# A nanobody against a cupin domain from Micromonospora

The surface we are looking at is a set of strands with loops alongside, where aromatic and aliphatic side chains mix with charged ones. It belongs to a cupin type-2 domain-containing protein from Micromonospora, and the binder covering it is a 113-residue nanobody. All the structures and binding effects that follow are computed, and none is measured.

The target sequence: MHRALLPFPSAAPAPFEVARWSVAPKTSNDLDVHRSREVWIIVSGSGTLTWGANQTAVLRAGDIAAFESKVPHQIHNDGPDPLLAISLYWLQEGD

The starting nanobody: QVQLQESGGGLVQAGGSLRLSCAASGNIFSGNSMGWYRQAPGKEREFVAAIFGNGLTDYADSVKGRFTISRDNAKNTVYLQMNSLKPEDTAVYYCASGKGAYWGQGTQVTVSS

Structure prediction before any mutation:
Amino acid sequence: MHRALLPFPSAAPAPFEVARWSVAPKTSNDLDVHRSREVWIIVSGSGTLTWGANQTAVLRAGDIAAFESKVPHQIHNDGPDPLLAISLYWLQEGD
Amino acid sequence: QVQLQESGGGLVQAGGSLRLSCAASGNIFSGNSMGWYRQAPGKEREFVAAIFGNGLTDYADSVKGRFTISRDNAKNTVYLQMNSLKPEDTAVYYCASGKGAYWGQGTQVTVSS
């Protein structure tokens, strides 16, 4: 079951978007490069993050990663359980 | 479960135009960002365009100035207008919601020289 925030009653949207996503065991998500800035919050599971030119780090539940505009990023789930994450992301005028 | 359905793909000559549509159903909320990715044979799927809840848009450098993303929230539909098409734009185009939380099945675009 997937749940998402409902739109606010006013016409003014929040200054950021929120998404929930997952990576199946032994797979990677897509390599992402975009103008929008993004924060990942790891909810459960673990994975190996690759970002920028050659940076890597292991992310686990509770970890937070932040990506500036156009920084490449991708995560591979080496574990046996789904990696679950929440993204907050936004596009600033002028980026 | 959320469903995304692309349409509007086809064969077009270089320099031509196509308009893709993506109809969303299920529990997708209209405030979430929507976007397009594409995958050419033998390549990784790559970002093409996104439209945010506040109306701002983002494009891959390779398509900027030629492609335009828009949405009709009343119809829960996102569009990709593709102009000045090149053979290198040949790919399966995928609609995506919420940074790829949900994907459509894809629509083939083939640009002939």

Numbering runs sequentially along each chain, without an antibody numbering scheme. At the outset, the nanobody's CDR1 and CDR2 meet target Glu17 and Tyr89, its CDR3 reaches target His34 and Glu38, and its framework lies along the target loop from Asp30 to Arg35. Each candidate carries one or two swaps in the nanobody and is compared with the template, our best design so far.

## The edge of CDR2 and the base of CDR3

We begin with Leu56Gly in CDR2, which is predicted to improve binding. The leucine rests against target Leu91 and Glu93, whereas glycine only grazes Leu91. Nearby, binder Asp58 gives up its salt bridge to target Arg35, but gains a hydrogen bond to Ser36 and contact with Leu91. Removing the side chain may let this stretch settle more comfortably. This candidate becomes the template.

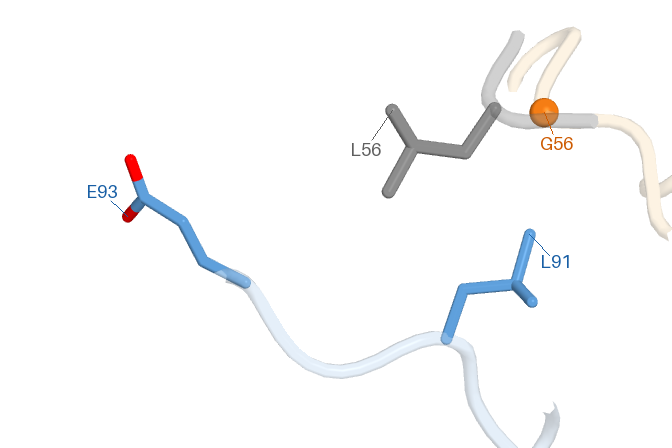
Leu56Gly beside target Leu91 and Glu93, with the old side chain in gray, the new in orange and target residues in blue, as in all the close-ups. The close-ups each come from a single predicted structure, whose polar contacts are dashed; the description keeps to bonds found in a majority of the models.

Gly98Phe, in CDR3, is predicted to bind worse. The glycine hardly reaches target Ala19 and Tyr89, and the new ring lies against His34 and Tyr89. But binder Ser33 loses its packing against Tyr89, and binder Tyr37 loses target Asp30. The ring seems to make its contacts at the expense of others, so we keep glycine.

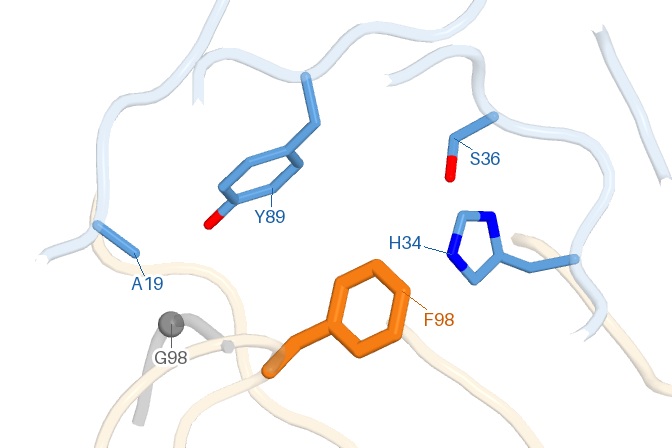
Gly98Phe with target Ala19, His34, Ser36 and Tyr89.

## CDR1 and CDR2 around Glu17 and Tyr89

Phe52Trp, in CDR2, is predicted to be strongly deleterious. The phenylalanine nestles among target Glu17, Tyr89, Trp90 and Leu91, a largely hydrophobic setting. With tryptophan, the complex cannot be modelled reliably, so we have no new contacts to read. The larger ring system may simply not fit.

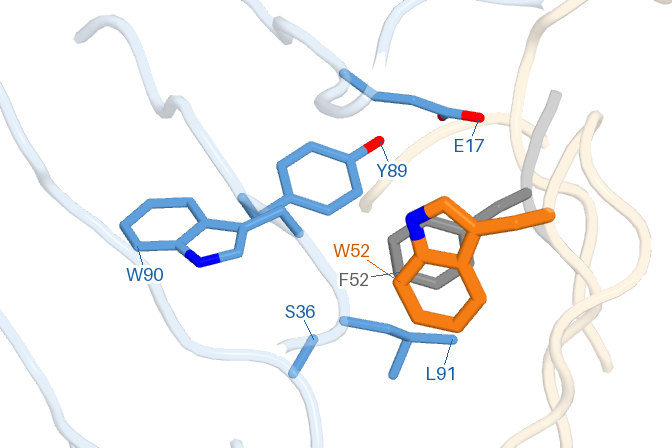
Phe52Trp with target Glu17, Ser36, Tyr89, Trp90 and Leu91.

Next come Phe52Tyr and Gly56Arg together, both in CDR2, and they are predicted to impair binding severely. One adds a hydroxyl to the nestled ring, and the other puts a long, charged side chain near target Leu91. No dependable binding arrangement emerges, and we cannot divide the blame.

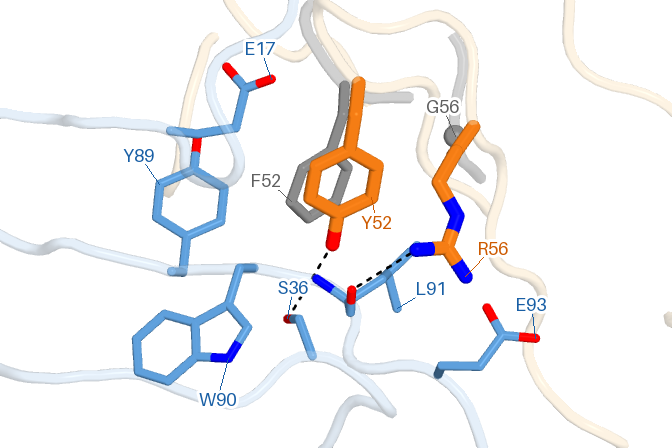
Phe52Tyr and Gly56Arg with target Glu17, Tyr89, Trp90, Leu91 and Glu93.

In CDR1, Asn32Val is predicted to be deleterious. The asparagine brushes target Glu17 and Val18, while valine brushes only Glu17. Next door, binder Ser33 trades packing against Glu17 for a hydrogen bond to it. Such small changes do not clearly explain the result.

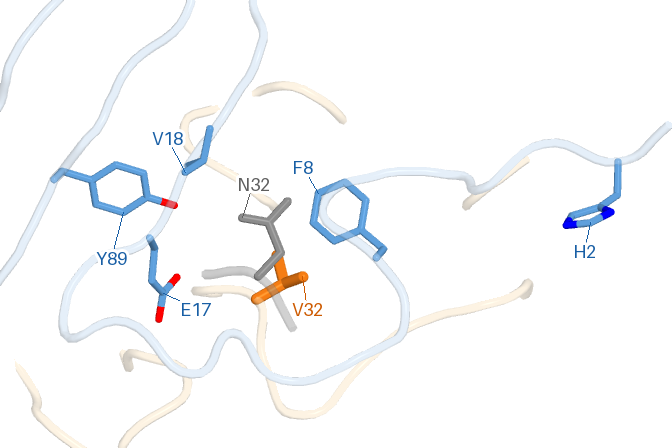
Asn32Val with target His2, Phe8, Glu17, Val18 and Tyr89.

One position along, Ser33Asn is predicted to bind worse. Both residues lie against target Glu17 and Tyr89 and hydrogen-bond to Glu17 through their backbone, but only serine also bonds to Tyr89. Binder Asp58 loses its bond to target Ser36 as well, and the framework loses contact with target Asp30. The short hydroxyl probably suits this spacing better than a longer amide.

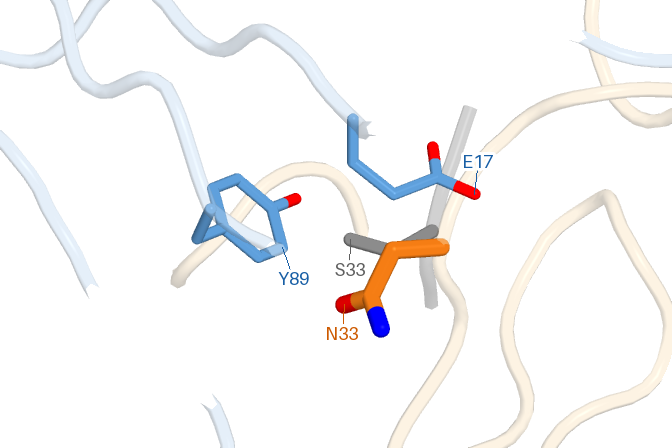
Ser33Asn with target Glu17 and Tyr89.

With Asn32Asp, the CDR1 swap is predicted to impair binding. Like valine, aspartate keeps only a faint contact with target Glu17, although binder Lys99 gains a salt bridge to the target's own Asp32. Repulsion from Glu17 could not account for the valine result, so perhaps asparagine helps shape the loop. It stays in the template.

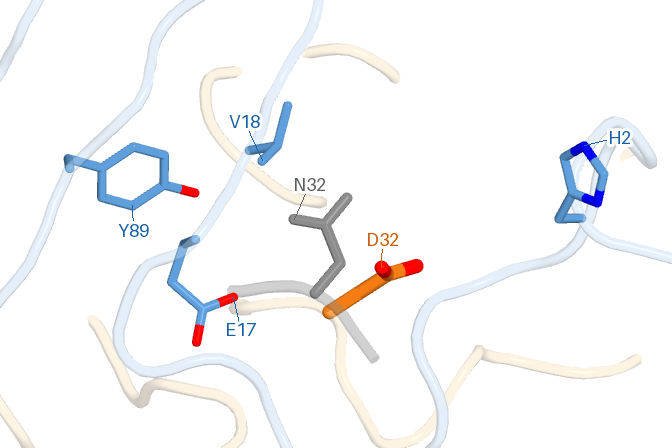
Binder Asn32Asp with target His2, Glu17, Val18 and Tyr89.

Combining Phe52Arg in CDR2 with Tyr102Ser in CDR3 gives a candidate predicted to bind far worse. In the template, these rings touch the target's Tyr89 patch and its His2, respectively. The candidate cannot be placed with any certainty. A charge in a hydrophobic setting is a plausible problem, but the two swaps are not separated here.

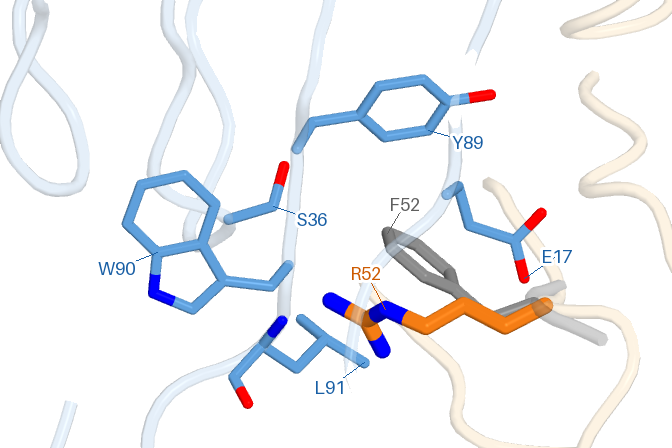
Phe52Arg laid onto the earlier design's pose, with target Glu17, Ser36, Tyr89, Trp90 and Leu91.

## CDR3 facing Glu38 and Arg20

Lys99Arg, in CDR3, is predicted to bind far better. The lysine forms a salt bridge with target Glu38, hydrogen-bonds to His34 and touches Ala19, Trp21 and Tyr89. Arginine keeps the salt bridge, bonds to Ser36, and lies against Ala19, His34 and Tyr89. Binder Phe47 also gains a backbone hydrogen bond with target Leu31. The flat guanidinium group likely suits this site because it can donate hydrogen bonds in several directions while lying against rings. We have a new template.

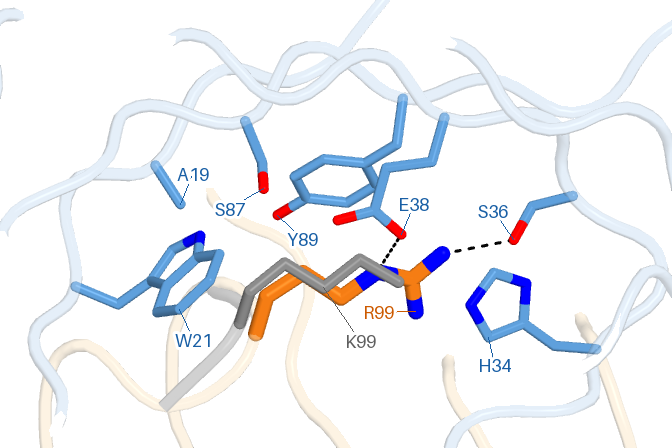
Lys99Arg with target Ala19, Trp21, His34, Ser36, Glu38 and Tyr89.

At the same position, Arg99Phe is predicted to impair binding greatly. The ring still touches target His34 and Tyr89, but the Glu38 salt bridge and the Ser36 hydrogen bond disappear. Flatness alone appears insufficient where an acid and a hydroxyl need partners, and arginine stays.

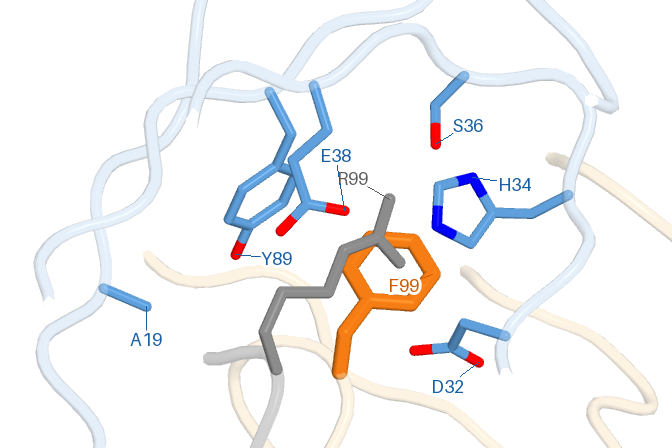
Arg99Phe with target Ala19, Asp32, His34, Ser36, Glu38 and Tyr89.

Ser33Asp in CDR1, paired with Phe52His in CDR2, is predicted to be highly deleterious. Both original residues touch target Glu17 and Tyr89, and the modelled complex becomes too uncertain to say what replaces those contacts. An acid beside Glu17 and a smaller, polar ring could each be responsible.

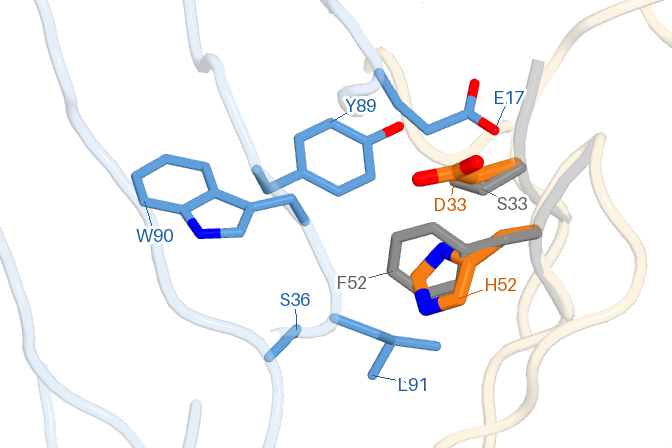
Phe52His and Ser33Asp laid onto the earlier design's pose, with target Glu17, Ser36, Tyr89, Trp90 and Leu91.

Two neighboring CDR3 swaps, Ala101Ser and Tyr102Thr, are together predicted to be beneficial. Where alanine just skims target Arg20, serine hydrogen-bonds to its backbone. The tyrosine by now has only a glancing contact with target Arg3, and threonine makes no lasting contact. The new bond is an appealing explanation, but neither swap is tested alone. Both enter the template.

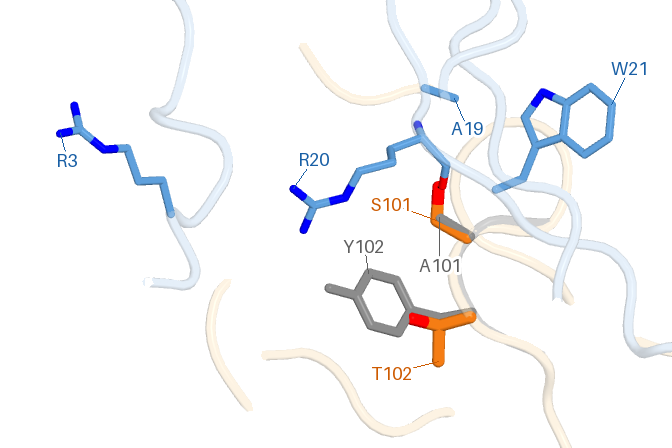
Ala101Ser and Tyr102Thr with target Arg3, Ala19, Arg20 and Trp21.

Phe52Tyr in CDR2, this time with Ser101Gly in CDR3, is predicted to bind much worse. Tyrosine keeps target Glu17, Tyr89 and Leu91 and adds a hydrogen bond to Ser36, but it loses Trp90. Glycine gives up the bond to the Arg20 backbone and only brushes Arg20 and Trp21. Either loss could matter, and the template stands.

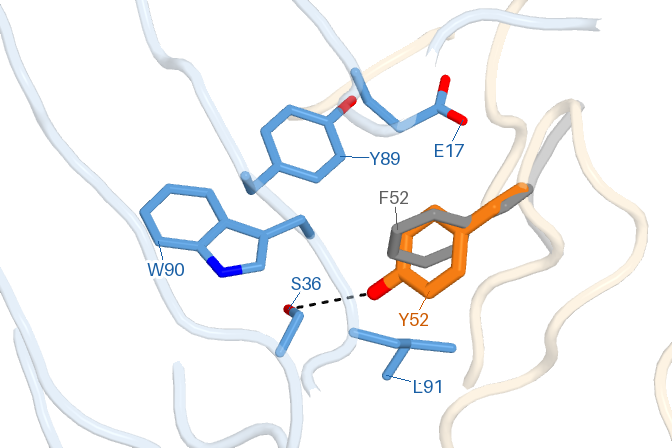
Phe52Tyr with target Glu17, Ser36, Tyr89, Trp90 and Leu91.

## The target's N-terminal stretch and the nearby strands

Gly31Glu, in CDR1, is predicted to be roughly neutral. Glycine has a faint contact with target Glu17, and glutamate adds equally faint ones from Pro7 to Ser10. With no salt bridge or firm packing, the side chain seems to be merely tolerated, and we do not carry it forward.

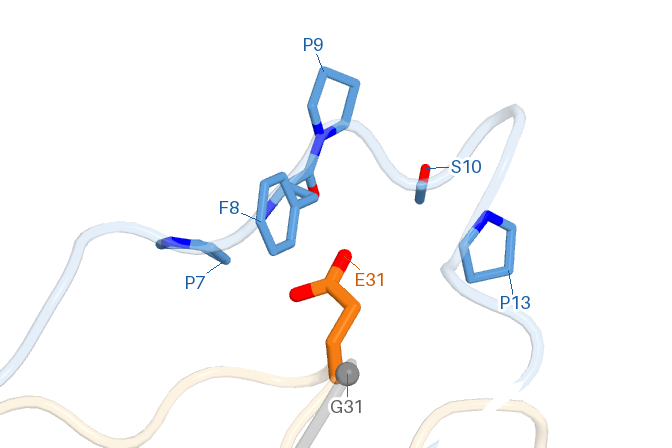
Gly31Glu with target Pro7, Phe8, Pro9, Ser10 and Pro13.

The pair Ser30Asp in CDR1 and Gly100Lys in CDR3 is predicted to impair binding sharply. Originally, the serine has no steady partner and the glycine grazes target Trp21. Now the aspartate's backbone bonds to target Tyr89, and the lysine forms a salt bridge with target Asp32. However, the nanobody shifts: its Ser33 no longer rests against Tyr89, its Tyr37 leaves target Asp30, and its Glu44 loses a bond to target Gln74. The new bonds apparently fail to repay that displacement.

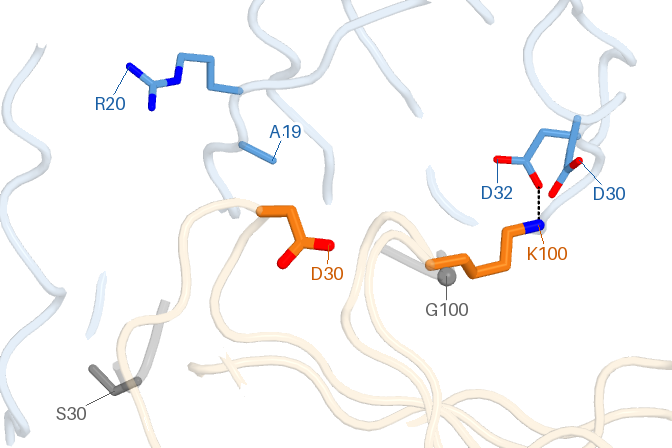
Ser30Asp and Gly100Lys with target Ala19, Arg20, Asp30 and Asp32, the old binder laid onto the new pose.

Phe52Met in CDR2 with Arg99Lys in CDR3 is predicted to be very deleterious. Methionine retains target Glu17, Tyr89 and Leu91 but misses Trp90. Lysine keeps the Glu38 salt bridge and the His34 hydrogen bond but loses Ser36, and the framework's backbone bonds to target Leu31 vanish. Undoing Lys99Arg probably costs a good deal, which leaves methionine's share unknown.

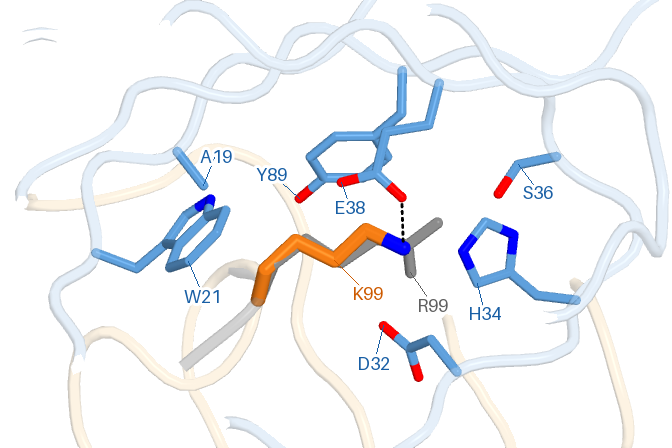
Arg99Lys with target Ala19, Trp21, Asp32, His34, Ser36, Glu38 and Tyr89.

For Phe29Trp in CDR1 with Gly98Ala in CDR3, the candidate is predicted to bind far worse. Tryptophan settles against target Leu5 and Pro7, where phenylalanine only skims Pro7. Alanine, like glycine, hardly reaches target Ala19 and Tyr89. Meanwhile, the framework loses its backbone bonds to target Leu31, and binder Tyr37 loses target Asp30. Either added bulk might disturb the nanobody's seating, so neither swap is kept.

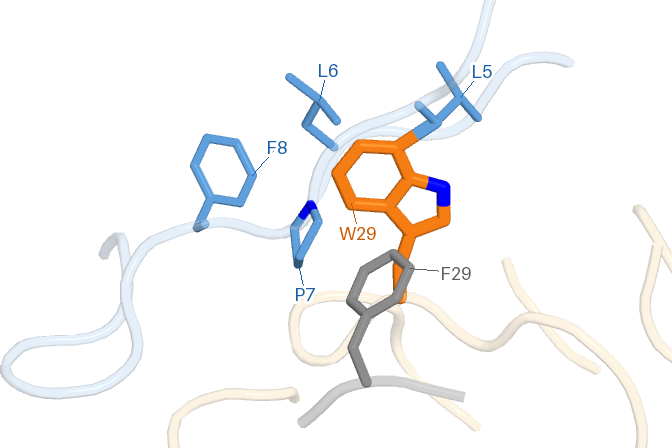
Phe29Trp with target Leu5, Leu6, Pro7 and Phe8.

## The whole interface

The best design overall carries Leu56Gly, Lys99Arg, Ala101Ser and Tyr102Thr. It is predicted to bind far better than the starting nanobody, with a confidently modelled interface.

Its sequence: QVQLQESGGGLVQAGGSLRLSCAASGNIFSGNSMGWYRQAPGKEREFVAAIFGNGGTDYADSVKGRFTISRDNAKNTVYLQMNSLKPEDTAVYYCASGRGSTWGQGTQVTVSS

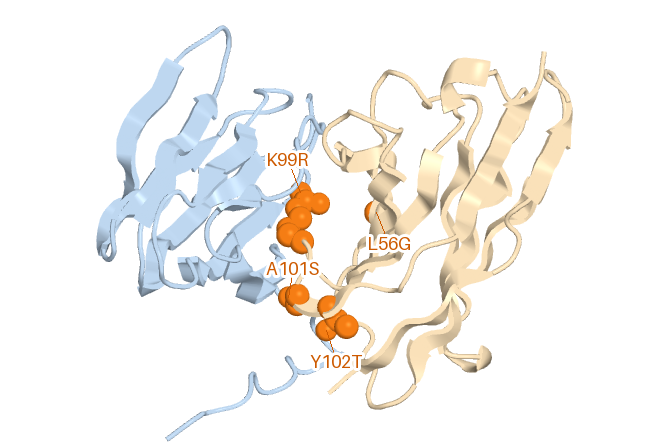
The final complex, with the target in pale blue, the binder in pale orange and the side chains that differ from the start as orange spheres.

So what does this target want? The predictions favor arginine at binder position 99, pairing with target Glu38, bonding to His34 and Ser36, and lying against Tyr89. They favor phenylalanine at binder position 52, among target Glu17, Tyr89, Trp90 and Leu91. Every candidate replacing it is predicted to bind far worse, although only tryptophan is tested alone.

Around these anchors, small binder residues do well: serine at 33 to bond with target Tyr89, and glycine at 56 and 98. Asparagine is preferred at 32, for unclear reasons. Serine at 101, bonded to the target's Arg20 backbone, is favored together with threonine at 102.

The rest of the modelled interface is never swapped directly. Binder Tyr37, Arg45 and Phe47 hold the target loop from Asp30 to His34, and binder Thr57 and Asp58 hold target Arg35 and Ser36. Binder Gly53 bonds to target Glu17, Glu44 to target Gln74, and Asp61 pairs with target Lys70.

The predictions argue against extra bulk at binder positions 33, 52 and 98, and against losing the positive charge at 99. They also warn against judging a swap by one new contact. The salt bridge from binder Asp58 to target Arg35, for example, returns in several candidates predicted to bind worse. What they favor is a side chain that satisfies its own neighbors while leaving the framework seated on the target's loop.